A minibinder against an actinomycete OHCU decarboxylase

A tryptophan on one of the target's helices was the bulkiest residue of the site, which also took in loops and a run of glutamates. The target was 2-oxo-4-hydroxy-4-carboxy-5-ureidoimidazoline (OHCU) decarboxylase from Actinomycetes, and the binder had 69 residues. All structures and binding effects here came from computation, not measurement.

Target sequence: MNSAAGVTDSGLAIVNSMPREEFVQKLFDSCHLPVLTWAENVEAARPYDTVESLLGRATSAVDGLSPEEVVAAHTGLTRIGAPIAGTDAEARWSRSESAGVGTETELLARLAAANEAYEERFGHVFLISATGLTGWDIVEAIRARLGNDEAAETEQIKSELKKLMAIRLPKLLHELAEPGTSY

Starting binder: SEEGKLKAIQLVKDYVDELKEALENGIEMSYQEAKDEFFEQFGEKIKKEKIDYKEARSLLNILLFILFN

Backbone model:
């Protein structure tokens, strides 16, 4: 056990010690990258000494993904080996108020049109790290990426996945280290 | 049509807003499950009311991606 006062990443100790299946599921949930080969690559390199080494391995493992695996990143998987929680509470859909100003409708129309063009060209959903971007930034990003060939777009998607990991993995470690988290 | 596209925008926006609330209230659902649920609930309405299917699918895809990432 490392008792040094400067060690602030108790989340690392937790991810290093959890069962393999749980570790894989935490990666899927936090990074939204349900690609088993990627998760196994990251798991196989445990234990990690630093947040940076975990992030470094997770992002470098993206480079080894085939184009097909990259596209599969957002095909949505249920948690491996875990039941989907149901509740007796009625989770009723309620109508949201339309926040409609013509500007919002115009933005959504432009976003849909740009995304439709992207999907027609590349055959899969558009992938971007949306943190810090406005809707108009996303429309412009789609338009710019429509100029990529397939190889360039695959590399761009890998870059976006790495950005998502850089945001999500520190959050995962922080949440695991919070009081009341048990492992 | 333009009317069909506007209907698609409103339908998808309303669905995603409701989904956000459901997720905040503890409903567990993946990106793909949310996408499948939309068409299960609204597929017949889209056909009956001449809602633009391509507009709905495209907007749903990108808005759900943003929501889950």
């Amino acid at each position: 056990m490392n008792s040094a006062a400067g060690v602030t990443d108790s989340g690392l100790a937790i991810v290093n010690s959890m069962p393999r299946e749980e570790f894989v599921q935490k990666l899927f949930d936090s990074c939204h990258l349900p690609v088993l080969t990627w998760a196994e690559n990251v798991e196989a390199a445990r234990p990690y000494d630093t947040v940076e080494s975990l992030l470094g391995r997770a992002t470098s493992a993206v480079d080894g993904l085939s184009p097909e695996e990259v596209v599969a990143a957002h095909t949505g998987l249920t948690r491996i080996g875990a039941p989907i929680a149901g509740t007796d509470a009625e989770a009723r859909w309620s109508r949201s108020e339309s926040a409609g100003v013509g500007t919002e409708t115009e933005l959504l129309a432009r976003l849909a049109a740009a995304n439709e063009a992207y999907e027609e060209r590349f055959g899969h959903v558009f992938l971007i790290s949306a943190t810090g971007l406005t809707g108009w930034d996303i429309v412009e990003a789609i338009r710019a990426r429509l100029g990529n060939d397939e190889a360039a777009e695959t590399e761009q998607i890998k870059s976006e996945l790495k950005k998502l990991m850089a945001i999500r993995l520190p959050k995962l470690l922080h949440e695991l280290a919070e009081p009341g988290t048990s492992y | 049509s333009e009317e069909g596209k506007l209907k698609a925008i409103q339908l998808v926006k309303d669905y995603v807003d409701e989904l956000k609330e459901a997720l905040e209230n503890g409903i567990e659902m993946s990106y793909q499950e949310a996408k499948d649920e939309f068409f299960e609930q609204f597929g017949e309405k889209i056909k009956k009311e001449k809602i633009d299917y391509k507009e709905a699918r495209s907007l749903l895809n990108i808005l759900l991606f943003i929501l889950f990432n």

The starting binder lay against the target mainly through its third helix, with I9 and K13 of its first helix resting on target L108. Each step made replacements in the template, the best design up to that point, and was compared with it.

Step 1 was F65L/F68E. Binder F65, in helix 3, had rested on target H74 and L127, while F68, in the tail, had hydrogen-bonded to target H32 through its backbone. With these replacements, predicted affinity rose sharply, and the variant became the template. L65 lay on target F126 and L127, and E68 hydrogen-bonded to target H32 and R168, the latter through its backbone. The binder also shifted, pairing the backbones of its M29 and Y31 with target I80 and T78. This new hold on a loop may explain the gain, which neither replacement could claim alone.

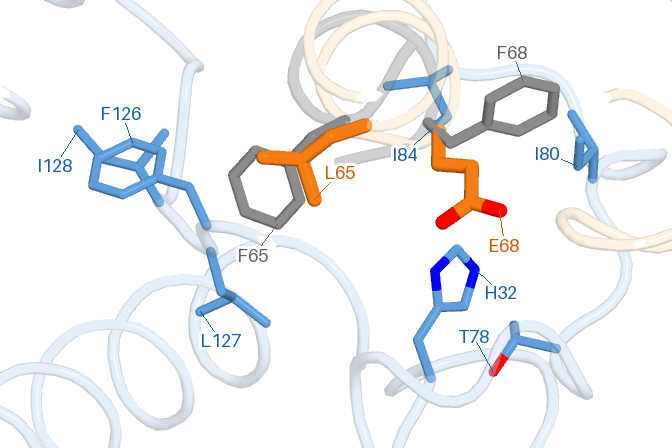
F68E and F65L near target H32, I80, F126 and L127, with old side chains gray, new ones orange and target residues blue. Dashes in these pictures mark polar contacts in a single prediction; only those that persist from model to model count as bonds in the text.

Step 2 was K35F/I66L. Binder K35, in helix 2, had grazed target V125, and I66, in helix 3, had sat against target W93 and I138. The variant was predicted to bind far less strongly. It had no reliable modelled placement, so either an ill-fitting leucine or the new aromatic ring could have been responsible.

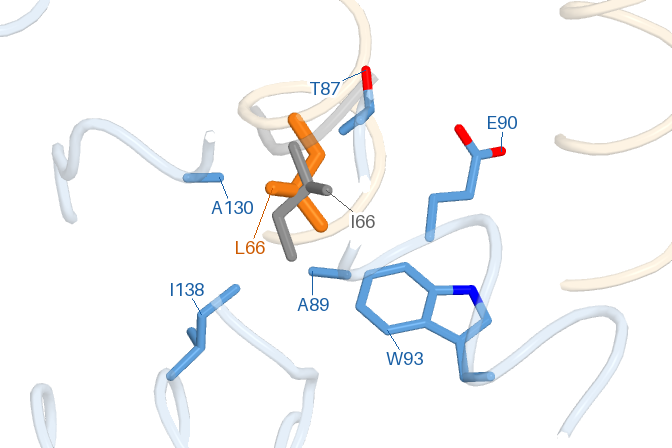
I66L, laid onto the earlier pose, near target W93, A130 and I138.

Step 3 was L6A/L65F. Binder L6, in helix 1, had brushed target T105, and L65 had lain on target F126 and L127. With both in place, the binder was predicted to bind much worse. A6 made no lasting contact, F65 kept only L127, and binder Q32 lost its backbone bond to target G76. The restored ring may have suited the shifted pose poorly, though the alanine could also have loosened the binder's fold.

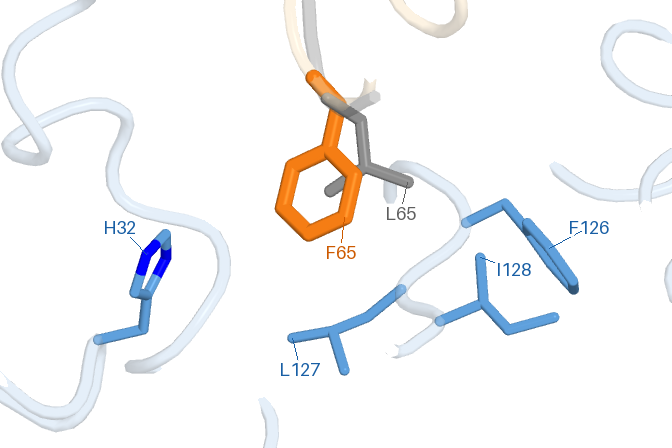
L65F near target H32, F126, L127 and I128.

Step 4 was M29Q/R57L/I66T. Binder M29, in a loop, had paired its backbone with target I80. In helix 3, R57 had formed a salt bridge with target E119, and I66 had touched target W93 and I138. The predicted call was reduced binding. Q29 kept the backbone bond, but L57 left the interface and T66 retained only W93. Losing a charge pair and putting a hydroxyl in a nonpolar spot were both plausible costs.

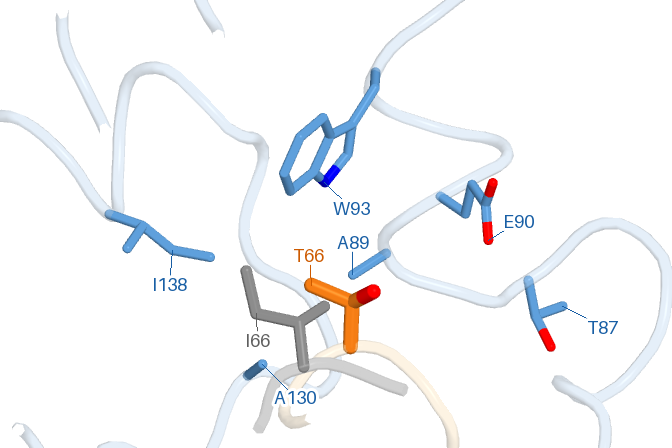
I66T near target W93, A130 and I138.

Step 5 was L63Y/I66N. Both binder residues had leaned on target W93, with L63 also reaching target L108 and I66 target I138. The modelled interaction lost a great deal of strength against the template. No dependable pose emerged, perhaps because a bulky phenol and a polar amide were poor matches for this hydrophobic patch.

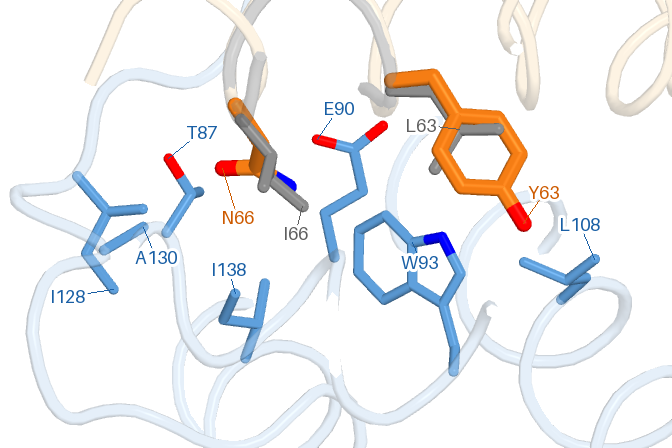
I66N and L63Y, laid onto the earlier pose, near target W93, L108 and I138.

Step 6 was L65N, at the binder leucine lying on target F126 and L127. With this replacement, predicted affinity rose, and the variant became the template. N65 hydrogen-bonded to target H74 and to the backbone of F126, while binder E28 reached target R79 and binder I62 reached target I142. The amide likely satisfied polar groups that neither leucine nor phenylalanine could hydrogen-bond with.

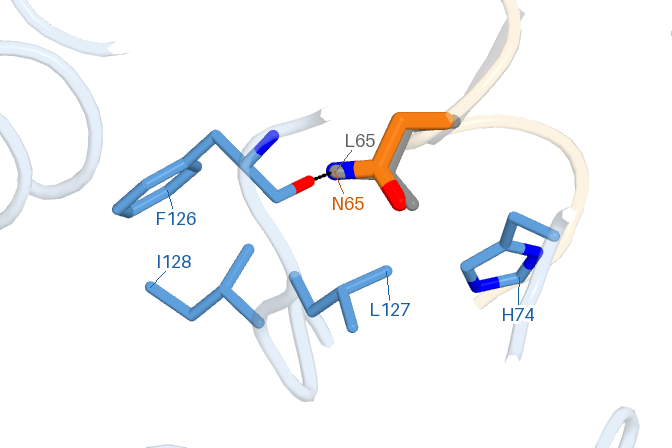
L65N near target H74, F126, L127 and I128.

Step 7 was K20E. Binder K20, in helix 1, had formed salt bridges with target D88 and E90. The variant was expected to bind less strongly. E20 only skimmed target A89, and binder N69 came off target A130. Reversing the charge beside these acids presumably turned attraction into repulsion.

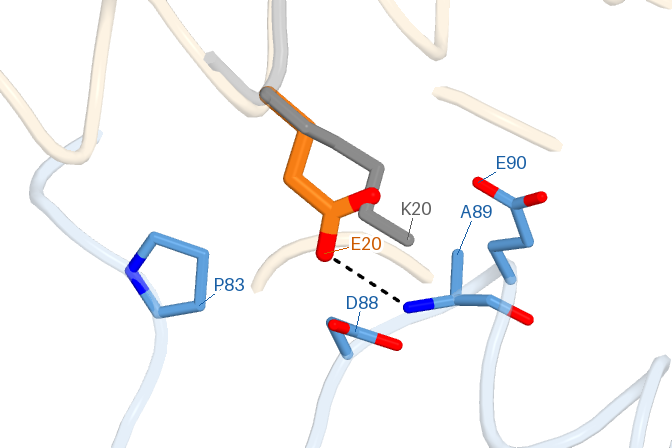
K20E near target D88, A89 and E90.

Step 8 was S30F/N61R/N65L. Binder S30, in a loop, had hydrogen-bonded to the backbone of target G76. Binder N61 had bonded to target E119, and N65 to target H74 and F126. With these in place, the binder was predicted to bind worse. F30 leaned on target R79, R61 formed a salt bridge with E119, and L65 rested on F126. Undoing the asparagine from step 6 could have accounted for the drop, and the lost serine bond may have added to it.

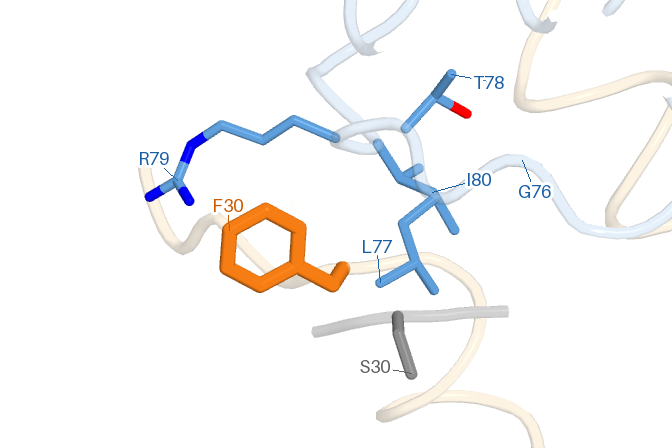
S30F near target G76, L77, T78 and R79.

Step 9 was I62T. Binder I62, midway along helix 3, had nestled among target L111, N115, F126 and I142. The predicted call was greatly reduced binding. The variant could not be placed with confidence. Threonine is branched like isoleucine but smaller and polar, so it probably underfilled this largely hydrophobic pocket and buried a hydroxyl there.

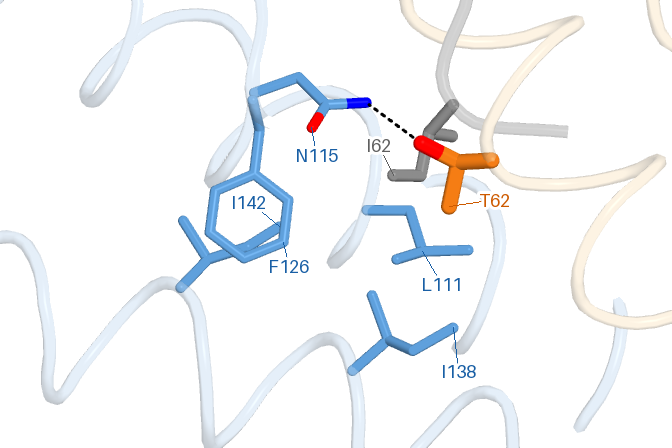
I62T among target L111, N115, F126, I138 and I142.

Step 10 was K13E/K20E/K50G. Binder K13 had lain on target L108 and paired with target E104, K20 had paired with target D88 and E90, and K50, in a loop, had made no lasting contact. The modelled interaction was far weaker than the template's. No trustworthy pose was found. The drop exceeded that of K20E alone, suggesting a further cost from an acid facing E104, a more flexible loop, or both.

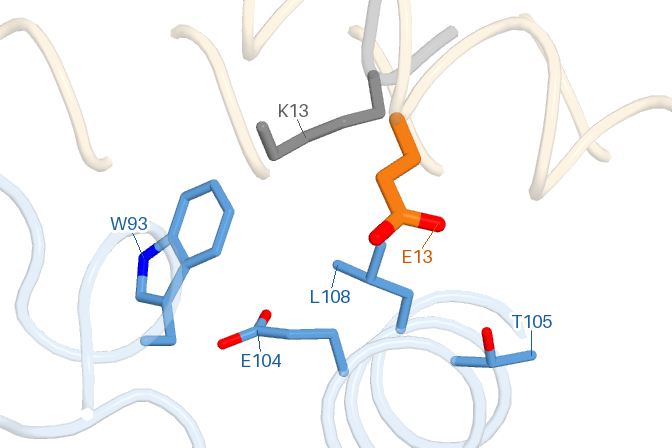
K13E near target W93, E104, T105 and L108.

Step 11 was L23K/L63F. Binder L23, in helix 1, had rested on target I80, and L63 on target W93 and L108. With these replacements, predicted affinity fell steeply. K23 merely grazed target A85, while F63 kept the leucine's partners and added target E90. The binder shifted, and its M29 and S30 lost their bonds to target I80 and G76. The larger ring may have levered it away, or the lysine may have released the loop.

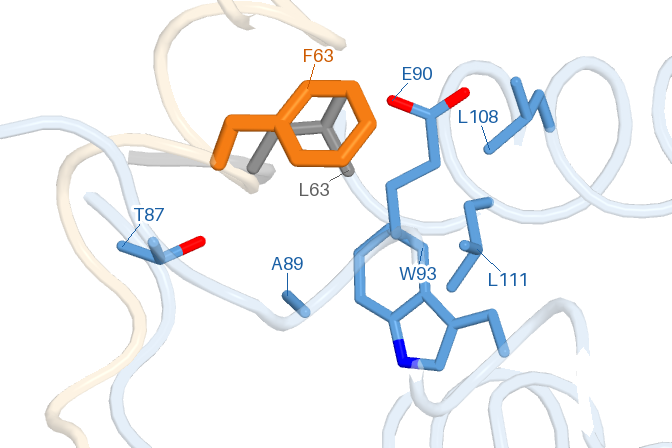
L63F near target E90, W93, L108 and L111.

Step 12 was L63K, which changed only the binder leucine against target W93 and L108. The variant was computed to bind much less strongly. It settled into no convincing pose, likely because a charge was costly to bury there. Every variant that altered this leucine had fared badly, but only this one isolated the position.

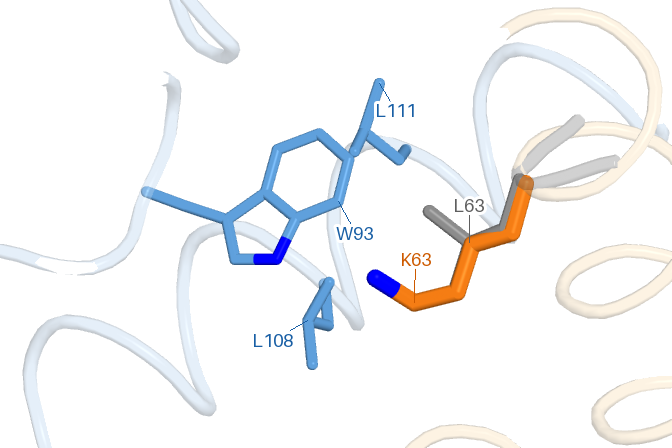
L63K, laid onto the earlier pose, near target W93, L108 and L111.

Step 13 was K54R/E55F/N69Q. Early in helix 3, binder K54 had paired with target E116, and E55 had touched target A112. The terminal N69 had rested on target A130. With these in place, the binder was predicted to bind better, and it became the template. R54 bridged target E116 and E120, F55 covered target A109, A112 and A113, and Q69 hydrogen-bonded to the backbone of target I128 and A130. The ring plausibly suited the flat alanine surface, and the longer polar side chains reached new partners, but their shares could not be separated.

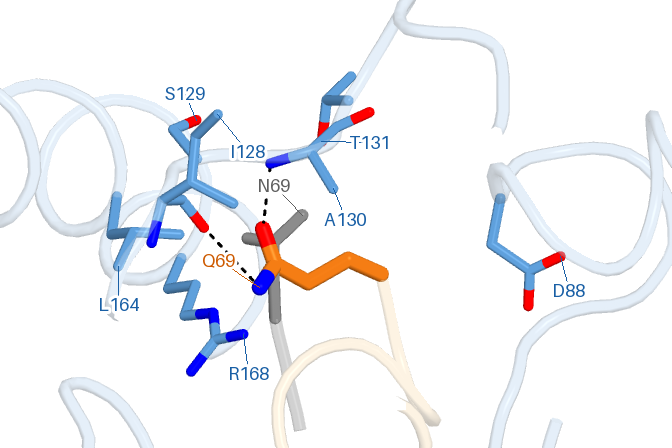
N69Q near target I128, S129, A130 and L164.

Step 14 was E33L/I66V. Binder E33, in helix 2, had no persistent contact, and I66 by then lay on target A130 and I138. The predicted call was little change in binding, and the template stayed. L33 remained clear of the target, while V66 touched target A89, W93 and A130. Valine may have been tolerated because it kept isoleucine's branching and nonpolar character.

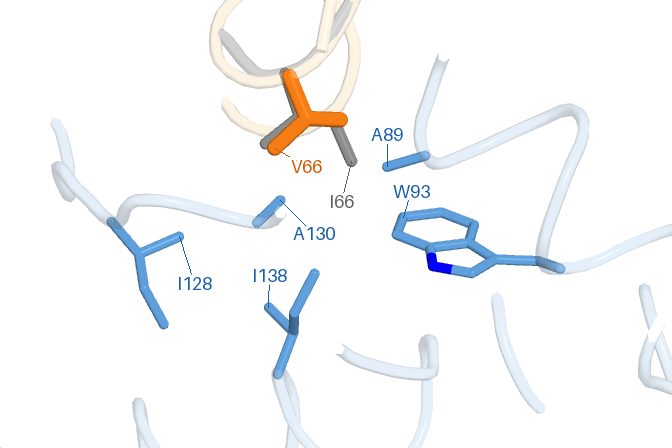
I66V near target A89, W93, A130 and I138.

Step 15 was L23Y, at the binder leucine resting on target I80. The modelled interaction lost strength against the template. Y23 still touched I80, but binder S30 and Q32 lost their hydrogen bonds to target G76, and binder Y31 came off target H32. The larger side chain seemed to unsettle the neighbouring contacts.

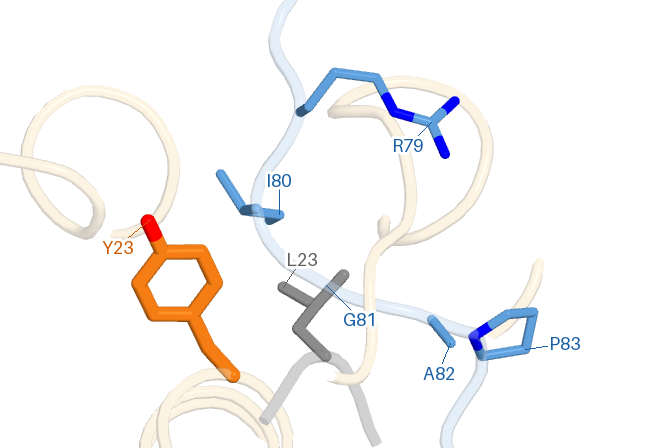
L23Y near target R79, I80, G81 and P83.

Step 16 was D17H. Binder D17, in helix 1, had made no sustained contact. With this replacement, predicted affinity held about steady, and the template stayed. H17 hydrogen-bonded to target E90, and binder K13 and K20 paired with target E104 and D88. Binder R54 lost its salt bridges and S30 its bond to target G76, so gains and losses may have cancelled.

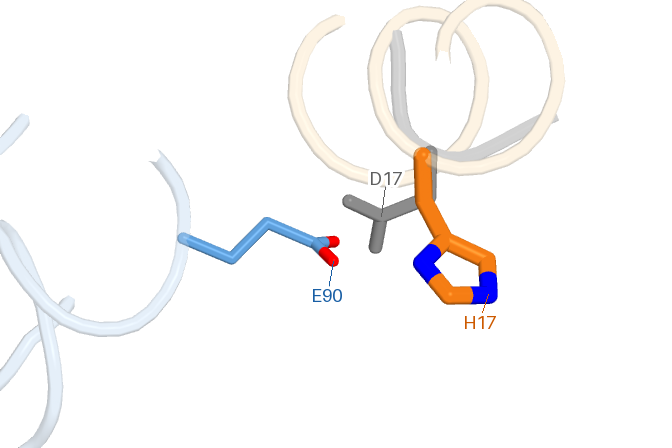
D17H beside target E90.

The best design was the template from step 13, carrying K54R/E55F/L65N/F68E/N69Q, with position 65 having begun as phenylalanine. It had a confidently modelled interface and was predicted to bind far better than the start.

Final binder: SEEGKLKAIQLVKDYVDELKEALENGIEMSYQEAKDEFFEQFGEKIKKEKIDYRFARSLLNILLNILEQ

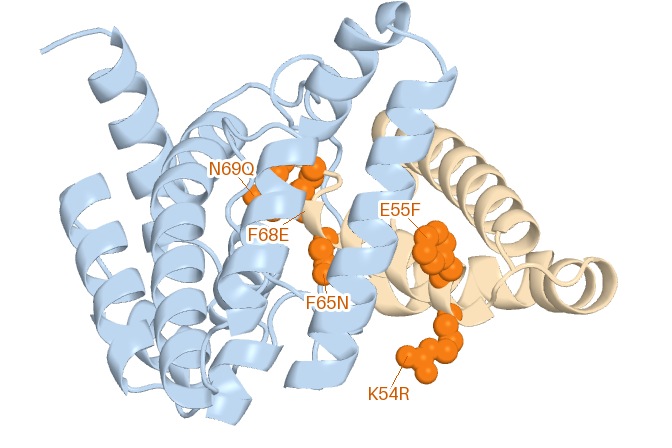
The final complex, with the target pale blue, the binder pale orange and side chains differing from the start as orange spheres.

The predictions favored an aliphatic centre on helix 3: isoleucine at binder position 62 against target L111 and F126, leucine at 63 against target W93 and L108, and isoleucine or valine at 66 near target A130. Binder I9 and L59, never varied, also covered target L108. Leucine at binder 23 suited target I80, beside the backbone pairing of binder residues 29 to 32 with that loop.

Around this centre, they favored asparagine at binder 65, facing target H74 and the F126 backbone. With less certainty, since these arrived in groups, they favored arginine at 54 for target E116 and E120, phenylalanine at 55 over the target's alanines, glutamate at 68 for target H32, and glutamine at 69 for the backbone near target A130. They disfavored polar or charged residues at binder 62 and 63, tyrosine at 23, and acids on helix 1 facing target D88 and E90 or, possibly, E104.